# Nanobody variants against Prochlorococcus 7,8-dihydroneopterin aldolase

The target is 7,8-dihydroneopterin aldolase from Prochlorococcus: METFLKIENIKLWARVGVLDEERELGQLFILDIFLWTDFENCTVNDDIKKTVDYSKLVQILKDQSKKIYCFTIEKYSNSILEIIDKEFKLSKIKIILTKCNPPITGFDGKVSIERILENN

The starting nanobody, numbered sequentially along its chain, is: EVQLVESGGGLVQPGGSLTLSCAASGFPVSRAIMAWYRQAPGKKRELVAGIYNDDETFYMDSVKGRFTISRDNAKNSVYLQMNSLRAEDTAVYYCAAMTYVSGGFRAYWGQGTLVTVSS

In silico complex, binder last:
Amino acid sequence: METFLKIENIKLWARVGVLDEERELGQLFILDIFLWTDFENCTVNDDIKKTVDYSKLVQILKDQSKKIYCFTIEKYSNSILEIIDKEFKLSKIKIILTKCNPPITGFDGKVSIERILENN
Amino acid sequence: EVQLVESGGGLVQPGGSLTLSCAASGFPVSRAIMAWYRQAPGKKRELVAGIYNDDETFYMDSVKGRFTISRDNAKNSVYLQMNSLRAEDTAVYYCAAMTYVSGGFRAYWGQGTLVTVSS
């Protein structure tokens, strides 16, 4: 059985984009995170020390969003993956990072990047 | 011509409340990303709150639960309700927008309104 922890709808205001206006004002990004971890220890032993501290992770990512300054959603998403991988030794990480209001003429949609990191 | 005009700043005691207003012209606020920024003396300008569509808002952590951003599409205005004010909230508050005008996306800033929180 494959089990993952899902942390959805993390609101991040970040100065990321190819337009100068995007980096000047910043904009809303929504982050969804999927973490594959060893749930056996938590299920059997109820051991909080062996589970993912998702509240700490969310705060670290919020702090990063205030500091990030780059041109591409790809670079921002890679920085997020590096933080998650550094904070937790997980076999698999997936993120979906969405630019909610991309400045594209005549386009009401969203732009997302999906990143998967597998450690094995 | 796009203009953003802030009002409602002033002197208030700690724990007090103020409502800031931003009157927009030249574009509909319903179709723009609208935000409030603030800049304290000697500090970098920082985001306070943003609003996108009617239901989507964002707040910096230090103001969450105390400040509320809203907009009135009929008056083409954006508001920042500030409650439980603290000395560290003292700053010039700027209304900002990113919107389509003249064939492109542009960023616009108001002139700012001063909020002073002091006993």
């Amino acid at each position: 059985m494959e089990t993952f922890l899902k942390i959805e709808n993390i609101k991040l205001w970040a100065r990321v984009g190819v337009l100068d206006e995007e980096r000047e004002l910043g904009q809303l990004f929504i982050l969804d995170i999927f973490l594959w971890t060893d749930f056996e220890n938590c299920t059997v032993n109820d051991d909080i020390k062996k589970t993912v501290d998702y509240s700490k992770l969310v705060q670290i990512l919020k702090d990063q969003s205030k500091k990030i300054y780059c041109f591409t959603i790809e670079k921002y998403s890679n920085s997020i993956l590096e933080i998650i991988d550094k904070e937790f030794k997980l076999s698999k990480i997936k993120i979906i990072l969405t630019k909610c209001n991309p400045p594209i003429t005549g386009f009401d949609g969203k732009v997302s990047i999906e990143r998967i990191l597998e450690n094995n | 011509e796009v203009q953003l005009v802030e009002s409602g700043g002033g002197l208030v005691q700690p724990g007090g409340s103020l409502t800031l207003s931003c009157a927009a012209s030249g574009f509909p606020v319903s179709r723009a990303i609208m935000a409030w920024y603030r800049q304290a003396p000697g500090k970098k300008r920082e985001l306070v709150a943003g609003i996108y569509n009617d239901d989507e808002t964002f707040y910096m952590d230090s103001v969450k639960g105390r400040f509320t951003i809203s907009r009135d599409n009929a008056k083409n205005s954006v508001y920042l309700q500030m409650n439980s004010l603290r000395a560290e909230d003292t700053a010039v508050y700027y209304c900002a927008a990113m919107t389509y005008v003249s064939g492109g996306f542009r960023a616009y800033w108001g002139q700012g309104t001063l909020v002073t929180v002091s006993s």

All structures and binding outcomes here are computed predictions, not measurements.

Step 1. The CDR3 mutation p.Phe105Trp is predicted to be beneficial. Phenylalanine rests against target Pro103 and Ile104, whereas tryptophan meets Leu19 and Pro103 and hydrogen bonds to the Pro103 backbone. Binder Met98 also gains contact with that proline. The indole NH, a donor that phenylalanine lacks, plausibly helps anchor the ring to this target loop. The variant becomes the current lead.

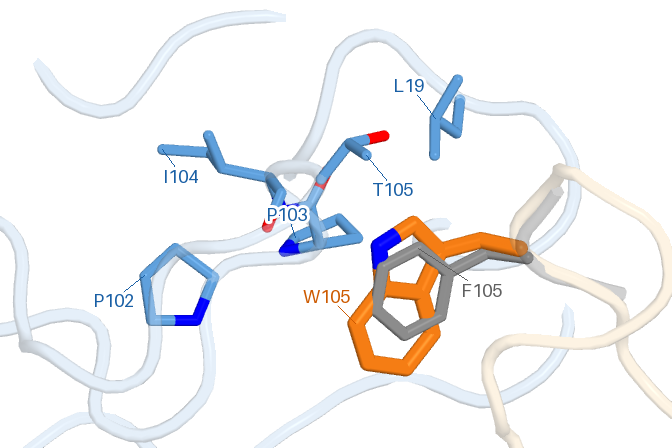
Binder p.Phe105Trp, with the old side chain in gray, the new one in orange, and target Leu19 and Pro102 through Thr105 in blue. In every panel, a dashed line is a polar contact in that particular model; the text goes by what most predictions agree on, which may be fewer bonds.

Step 2. With p.Phe58Asp in CDR2, computed binding goes down sharply. Phenylalanine lies against target Lys11 and Trp13, while the aspartate variant cannot be placed reliably on the target. A short, charged side chain is probably a poor cover for this strand surface, even with a lysine nearby.

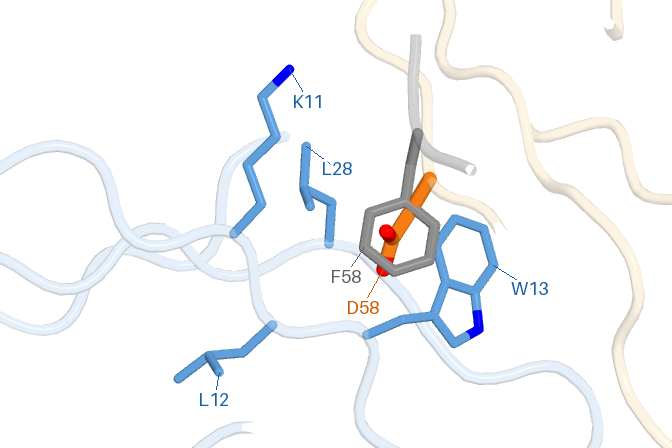
Binder p.Phe58Asp with target Lys11, Leu12, Trp13 and Leu28.

Step 3. Together, p.Ala97Gly and p.Arg106Lys in CDR3 are predicted to be neutral. Before and after, position 97 only grazes target Leu25, and position 106 only grazes target Glu21. Losing a peripheral methyl group and exchanging one positive side chain for another seem to disturb little. Neither mutation is kept.

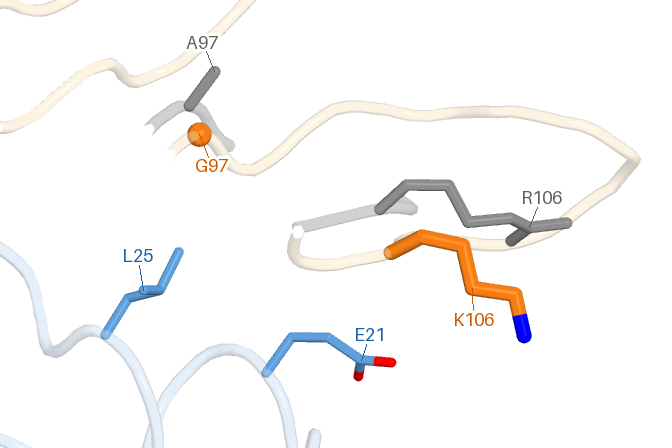
Binder p.Ala97Gly and p.Arg106Lys with target Glu21 and Leu25.

Step 4. Combining p.Ile33Phe in CDR1 with p.Tyr100Asn in CDR3 leaves computed binding about the same. Position 33 trades target Asn101 for Trp13, and position 100 trades contact with target Thr105 for a hydrogen bond to Asp108. The pose also shifts: target Lys11 leaves binder Thr57 and Phe58 for Tyr52 and a salt bridge with Asp54. Binder Tyr52 loses its hydrogen bond to target Leu28, while the binder's Tyr59 backbone gains one to target Lys66. Gains and losses may cancel, and the current lead stays.

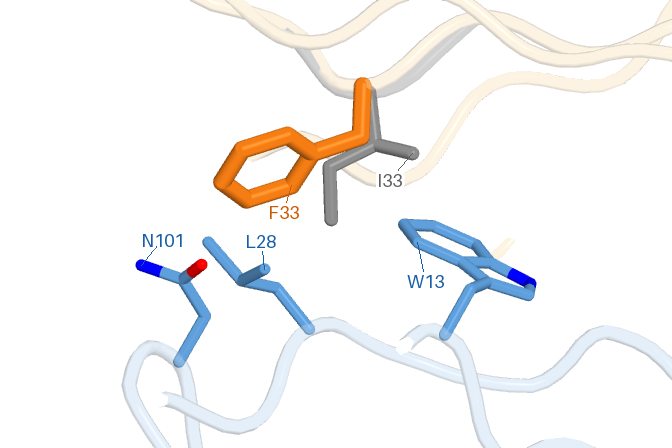
Binder p.Ile33Phe, with the old binder overlaid on the new pose, beside target Trp13, Leu28 and Asn101.

Step 5. The pair p.Asn53Arg in CDR2 and p.Ala107Val in CDR3 is computed to be favorable. Position 53 gives up a hydrogen bond to target Asn101, and the arginine merely skims that loop. Alanine at 107 contacts target Glu21 and Leu25, while valine contacts Glu21 and Glu24. Valine may fit this helix more snugly, but the contacts offer no clear explanation, and neither mutation can be credited alone. Both join the current lead.

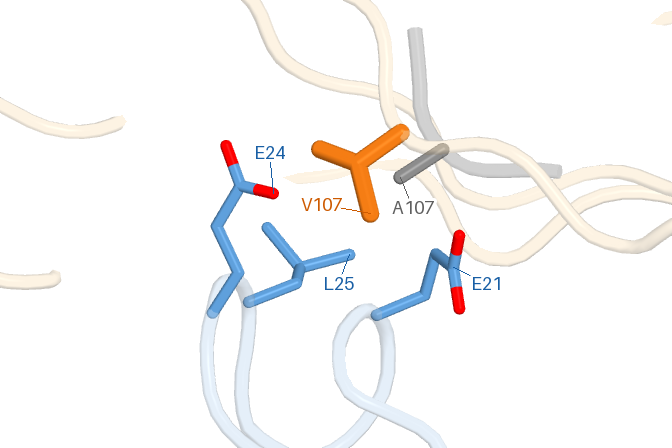
Binder p.Ala107Val with target Glu21, Glu24 and Leu25.

Step 6. In CDR2, p.Phe58Tyr is predicted to be neutral and is not adopted. Phenylalanine touches target Lys11, Leu12, Trp13 and Leu28, of which tyrosine retains Lys11 and Trp13. Set beside the aspartate result, this suggests that an aromatic ring over those two residues is what matters.

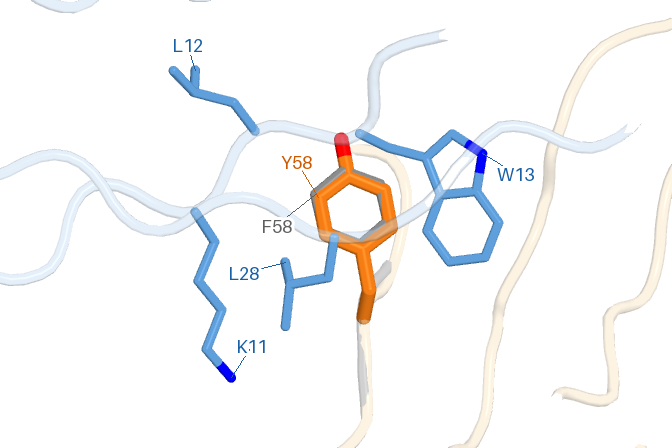
Binder p.Phe58Tyr with target Lys11, Leu12, Trp13 and Leu28.

Step 7. The CDR3 variant p.Tyr100Phe is level with the current lead by the score, and is set aside. Either ring makes only glancing contact with target Thr105, so the hydroxyl appears to contribute little.

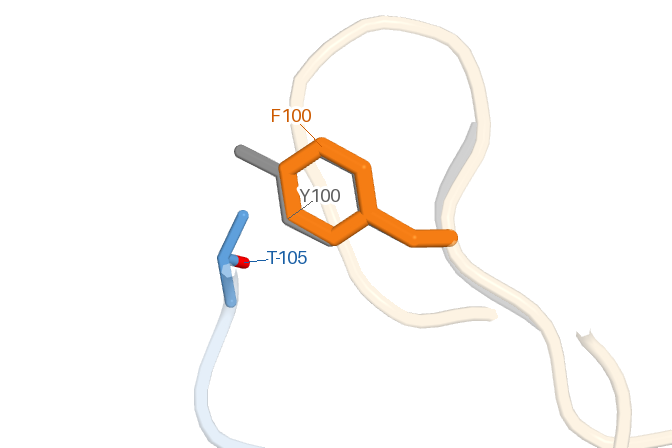
Binder p.Tyr100Phe with target Thr105.

Step 8. Computed binding holds steady with p.Val107Asn in CDR3. Asparagine keeps valine's contacts with target Glu21 and Glu24, adding hydrogen bonds to Glu24 and the Glu21 backbone. Binder Trp105 also picks up target Ile104. The new bonds may only repay the cost of stripping water from the amide. Valine stays.

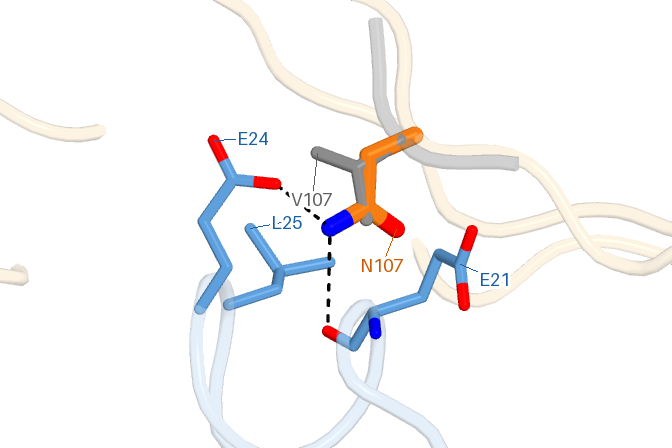
Binder p.Val107Asn with target Glu21, Glu24 and Leu25.

Step 9. The mutation p.Tyr100Asn in CDR3, this time alone, is predicted to be neutral. A faint contact with target Thr105 becomes a hydrogen bond, but water could probably serve that threonine about as well. The current lead keeps tyrosine.

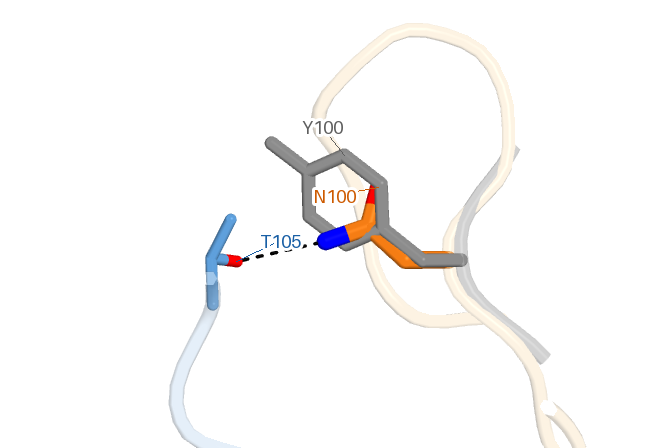
Binder p.Tyr100Asn with target Thr105.

Step 10. Pairing p.Arg53Ser in CDR2 with p.Arg106Gly in CDR3 is computed to be strongly unfavorable. Serine replaces arginine's loose contacts with a hydrogen bond to target Asn101, position 106 still just brushes target Glu21, and binder Trp105 gains contact with that glutamate. These changes do not explain the drop. Losing positive charge near acidic target residues, or loosening CDR3 with glycine, could be responsible.

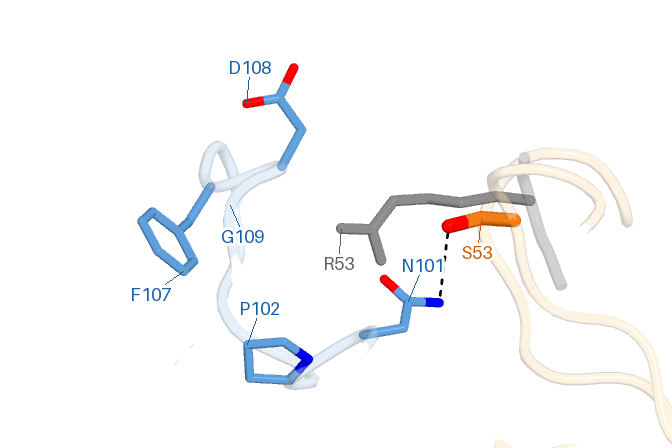
Binder p.Arg53Ser with target Asn101, Pro102, Phe107, Asp108 and Gly109.

Step 11. With p.Trp105Tyr in CDR3, computed binding is essentially unchanged. Tyrosine preserves the contacts with target Leu19 and Pro103, and its hydrogen bond goes to the backbone of target Ile104 instead of Pro103. This supports the idea that the site favors an aromatic ring bearing a donor. Tryptophan is retained.

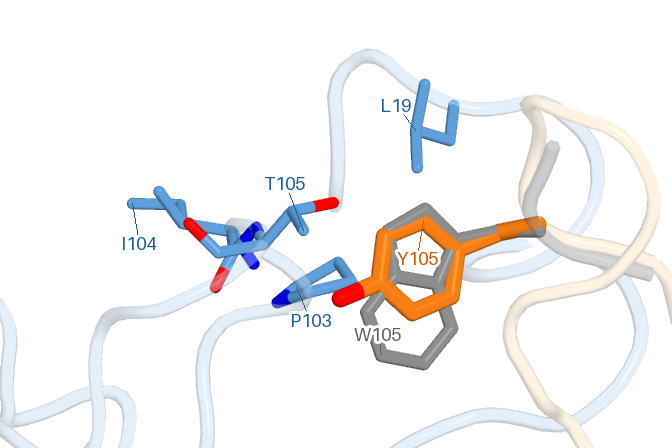
Binder p.Trp105Tyr with target Leu19, Pro103, Ile104 and Thr105.

Step 12. The CDR3 mutation p.Arg106Leu is predicted to be severely deleterious. Arginine hardly reaches target Glu21, yet the leucine variant has no dependable binding pose, so direct contact does not account for the effect. Since lysine is tolerated in step 3 and glycine accompanies the drop in step 10, a long, positive side chain may matter for electrostatics or loop shape.

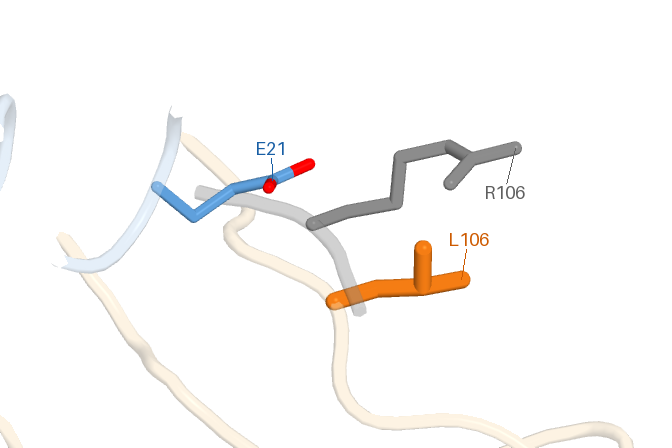
Binder p.Arg106Leu with target Glu21.

Step 13. The variant p.Ala35Asp in CDR1 is far inferior by the score. Alanine sits just within reach of target Trp13 and Leu25, and with aspartate the complex cannot be modelled with confidence. Burying a charge beside these nonpolar residues is a likely penalty.

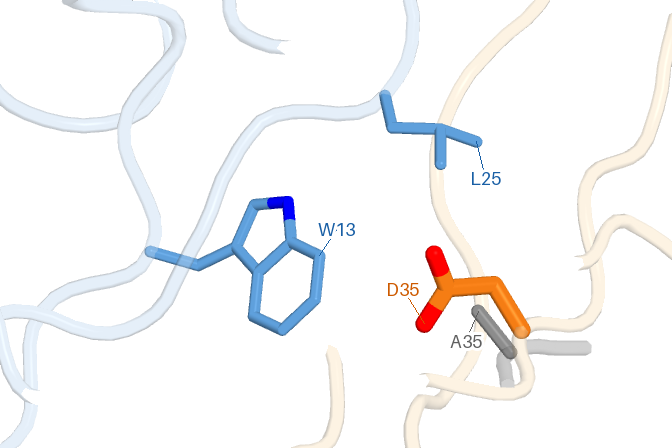
Binder p.Ala35Asp with target Trp13 and Leu25.

Step 14. With p.Tyr52Thr in CDR2, computed binding goes up by a large margin. Tyrosine leans on target Trp13 and Leu28 and hydrogen bonds to the Leu28 backbone, while threonine contacts Leu28 and Asn101. Binder Ile33 now reaches target Trp13, and binder Arg53 forms hydrogen bonds through its own backbone to target Asn101 and also to the backbone of target Pro102. Binder Met98 loses target Pro103. The smaller residue seems to let its neighbors settle closer, and this variant becomes the current lead.

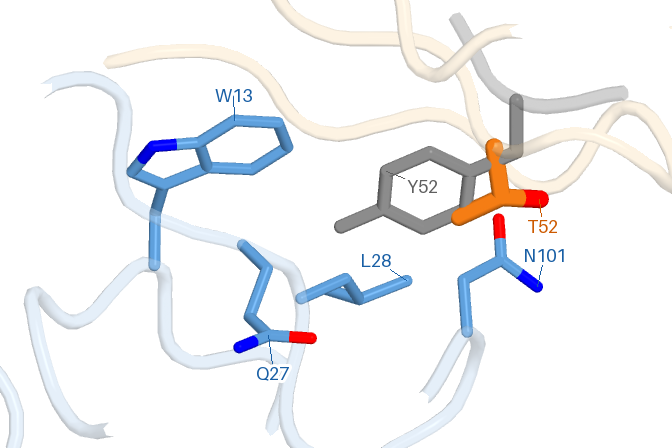
Binder p.Tyr52Thr with target Trp13, Gln27, Leu28 and Asn101.

Step 15. The combination of p.Ala35Ile in CDR1 and p.Glu56Pro in CDR2 is computed to be unfavorable. Isoleucine engages target Trp13 and Leu25 more fully than alanine, and binder Ala96 also meets that leucine. Proline, however, gives up glutamate's salt bridge to target Lys11 and most of its contact with Leu28, while binder Arg53 loses its backbone hydrogen bond to target Asn101. The polar losses may outweigh the added packing, though the two mutations' effects cannot be separated.

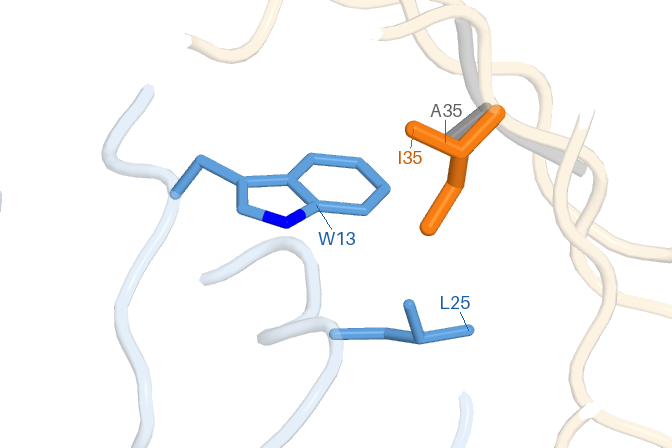
Binder p.Ala35Ile with target Trp13 and Leu25.

Step 16. In CDR3, p.Ala96Met with p.Met98Ile is predicted to be highly deleterious. Position 96 goes from marginal to full contact with target Leu25, while position 98 leaves target Glu21 and Glu22 and scarcely reaches Leu25. Binder Asp61 gains a salt bridge to target Lys66, but binder Ile33 and Tyr37 stop packing against target Trp13 and Leu25, respectively, and binder Arg53 loses its bond to target Pro102. Redistributing bulk here may unseat the wider interface.

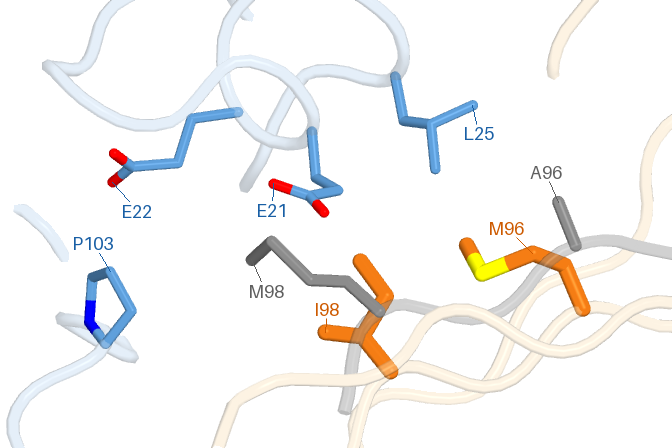
Binder p.Ala96Met and p.Met98Ile with target Glu21, Glu22, Leu25 and Pro103.

Step 17. The CDR3 mutation p.Tyr100Gly is predicted to be neutral and is not kept. Tyrosine rests on target Thr105 in the current lead, whereas glycine makes no lasting contact. Binder Trp105 gains a hydrogen bond to that threonine, which may compensate, although the earlier variants also suggest that this side chain matters little.

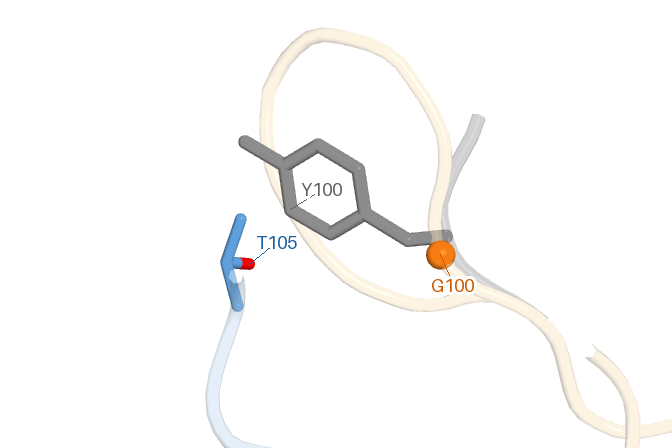
Binder p.Tyr100Gly with target Thr105.

The best design of the series comes from step 14 and carries p.Tyr52Thr, p.Asn53Arg, p.Phe105Trp and p.Ala107Val. It is far superior to the start by the score, and its interface is predicted with confidence.

Its sequence is: EVQLVESGGGLVQPGGSLTLSCAASGFPVSRAIMAWYRQAPGKKRELVAGITRDDETFYMDSVKGRFTISRDNAKNSVYLQMNSLRAEDTAVYYCAAMTYVSGGWRVYWGQGTLVTVSS

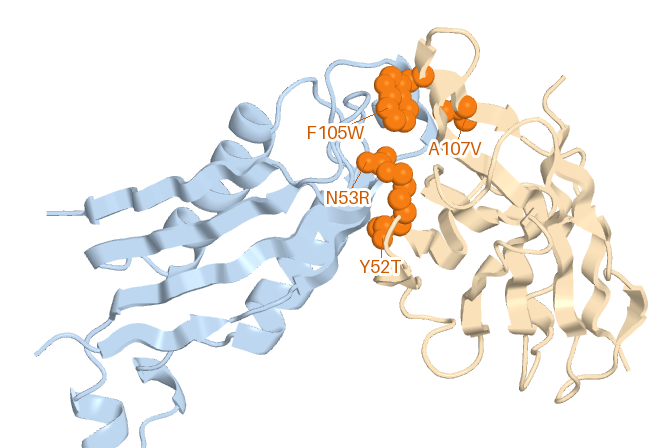
The whole final complex, with the target in pale blue, the binder in pale orange, and side chains that differ from the start as orange spheres.

On the target's strands, the predictions favor an aromatic residue at binder position 58, covering target Lys11 and Trp13. They prefer compact threonine to tyrosine at 52, which seems to let binder Ile33 reach target Trp13 and binder Arg53 bond to target Asn101 and Pro102. Binder Glu56, with its salt bridge to target Lys11, looks worth preserving, though it is changed only as part of a pair.

In CDR3, the predictions favor tryptophan or tyrosine at 105, able to hydrogen bond to the target's loop backbone, and arginine or lysine at 106. Valine and asparagine serve equally at 107, and position 100 is permissive. Binder Tyr37, Met98, Val107 and Trp109 cover the target helix from Glu21 to Leu25. The changes to avoid, by these predictions, are aspartate at binder positions 35 or 58, leucine at 106, and the pairs Ser53 with Gly106, Ile35 with Pro56, and Met96 with Ile98.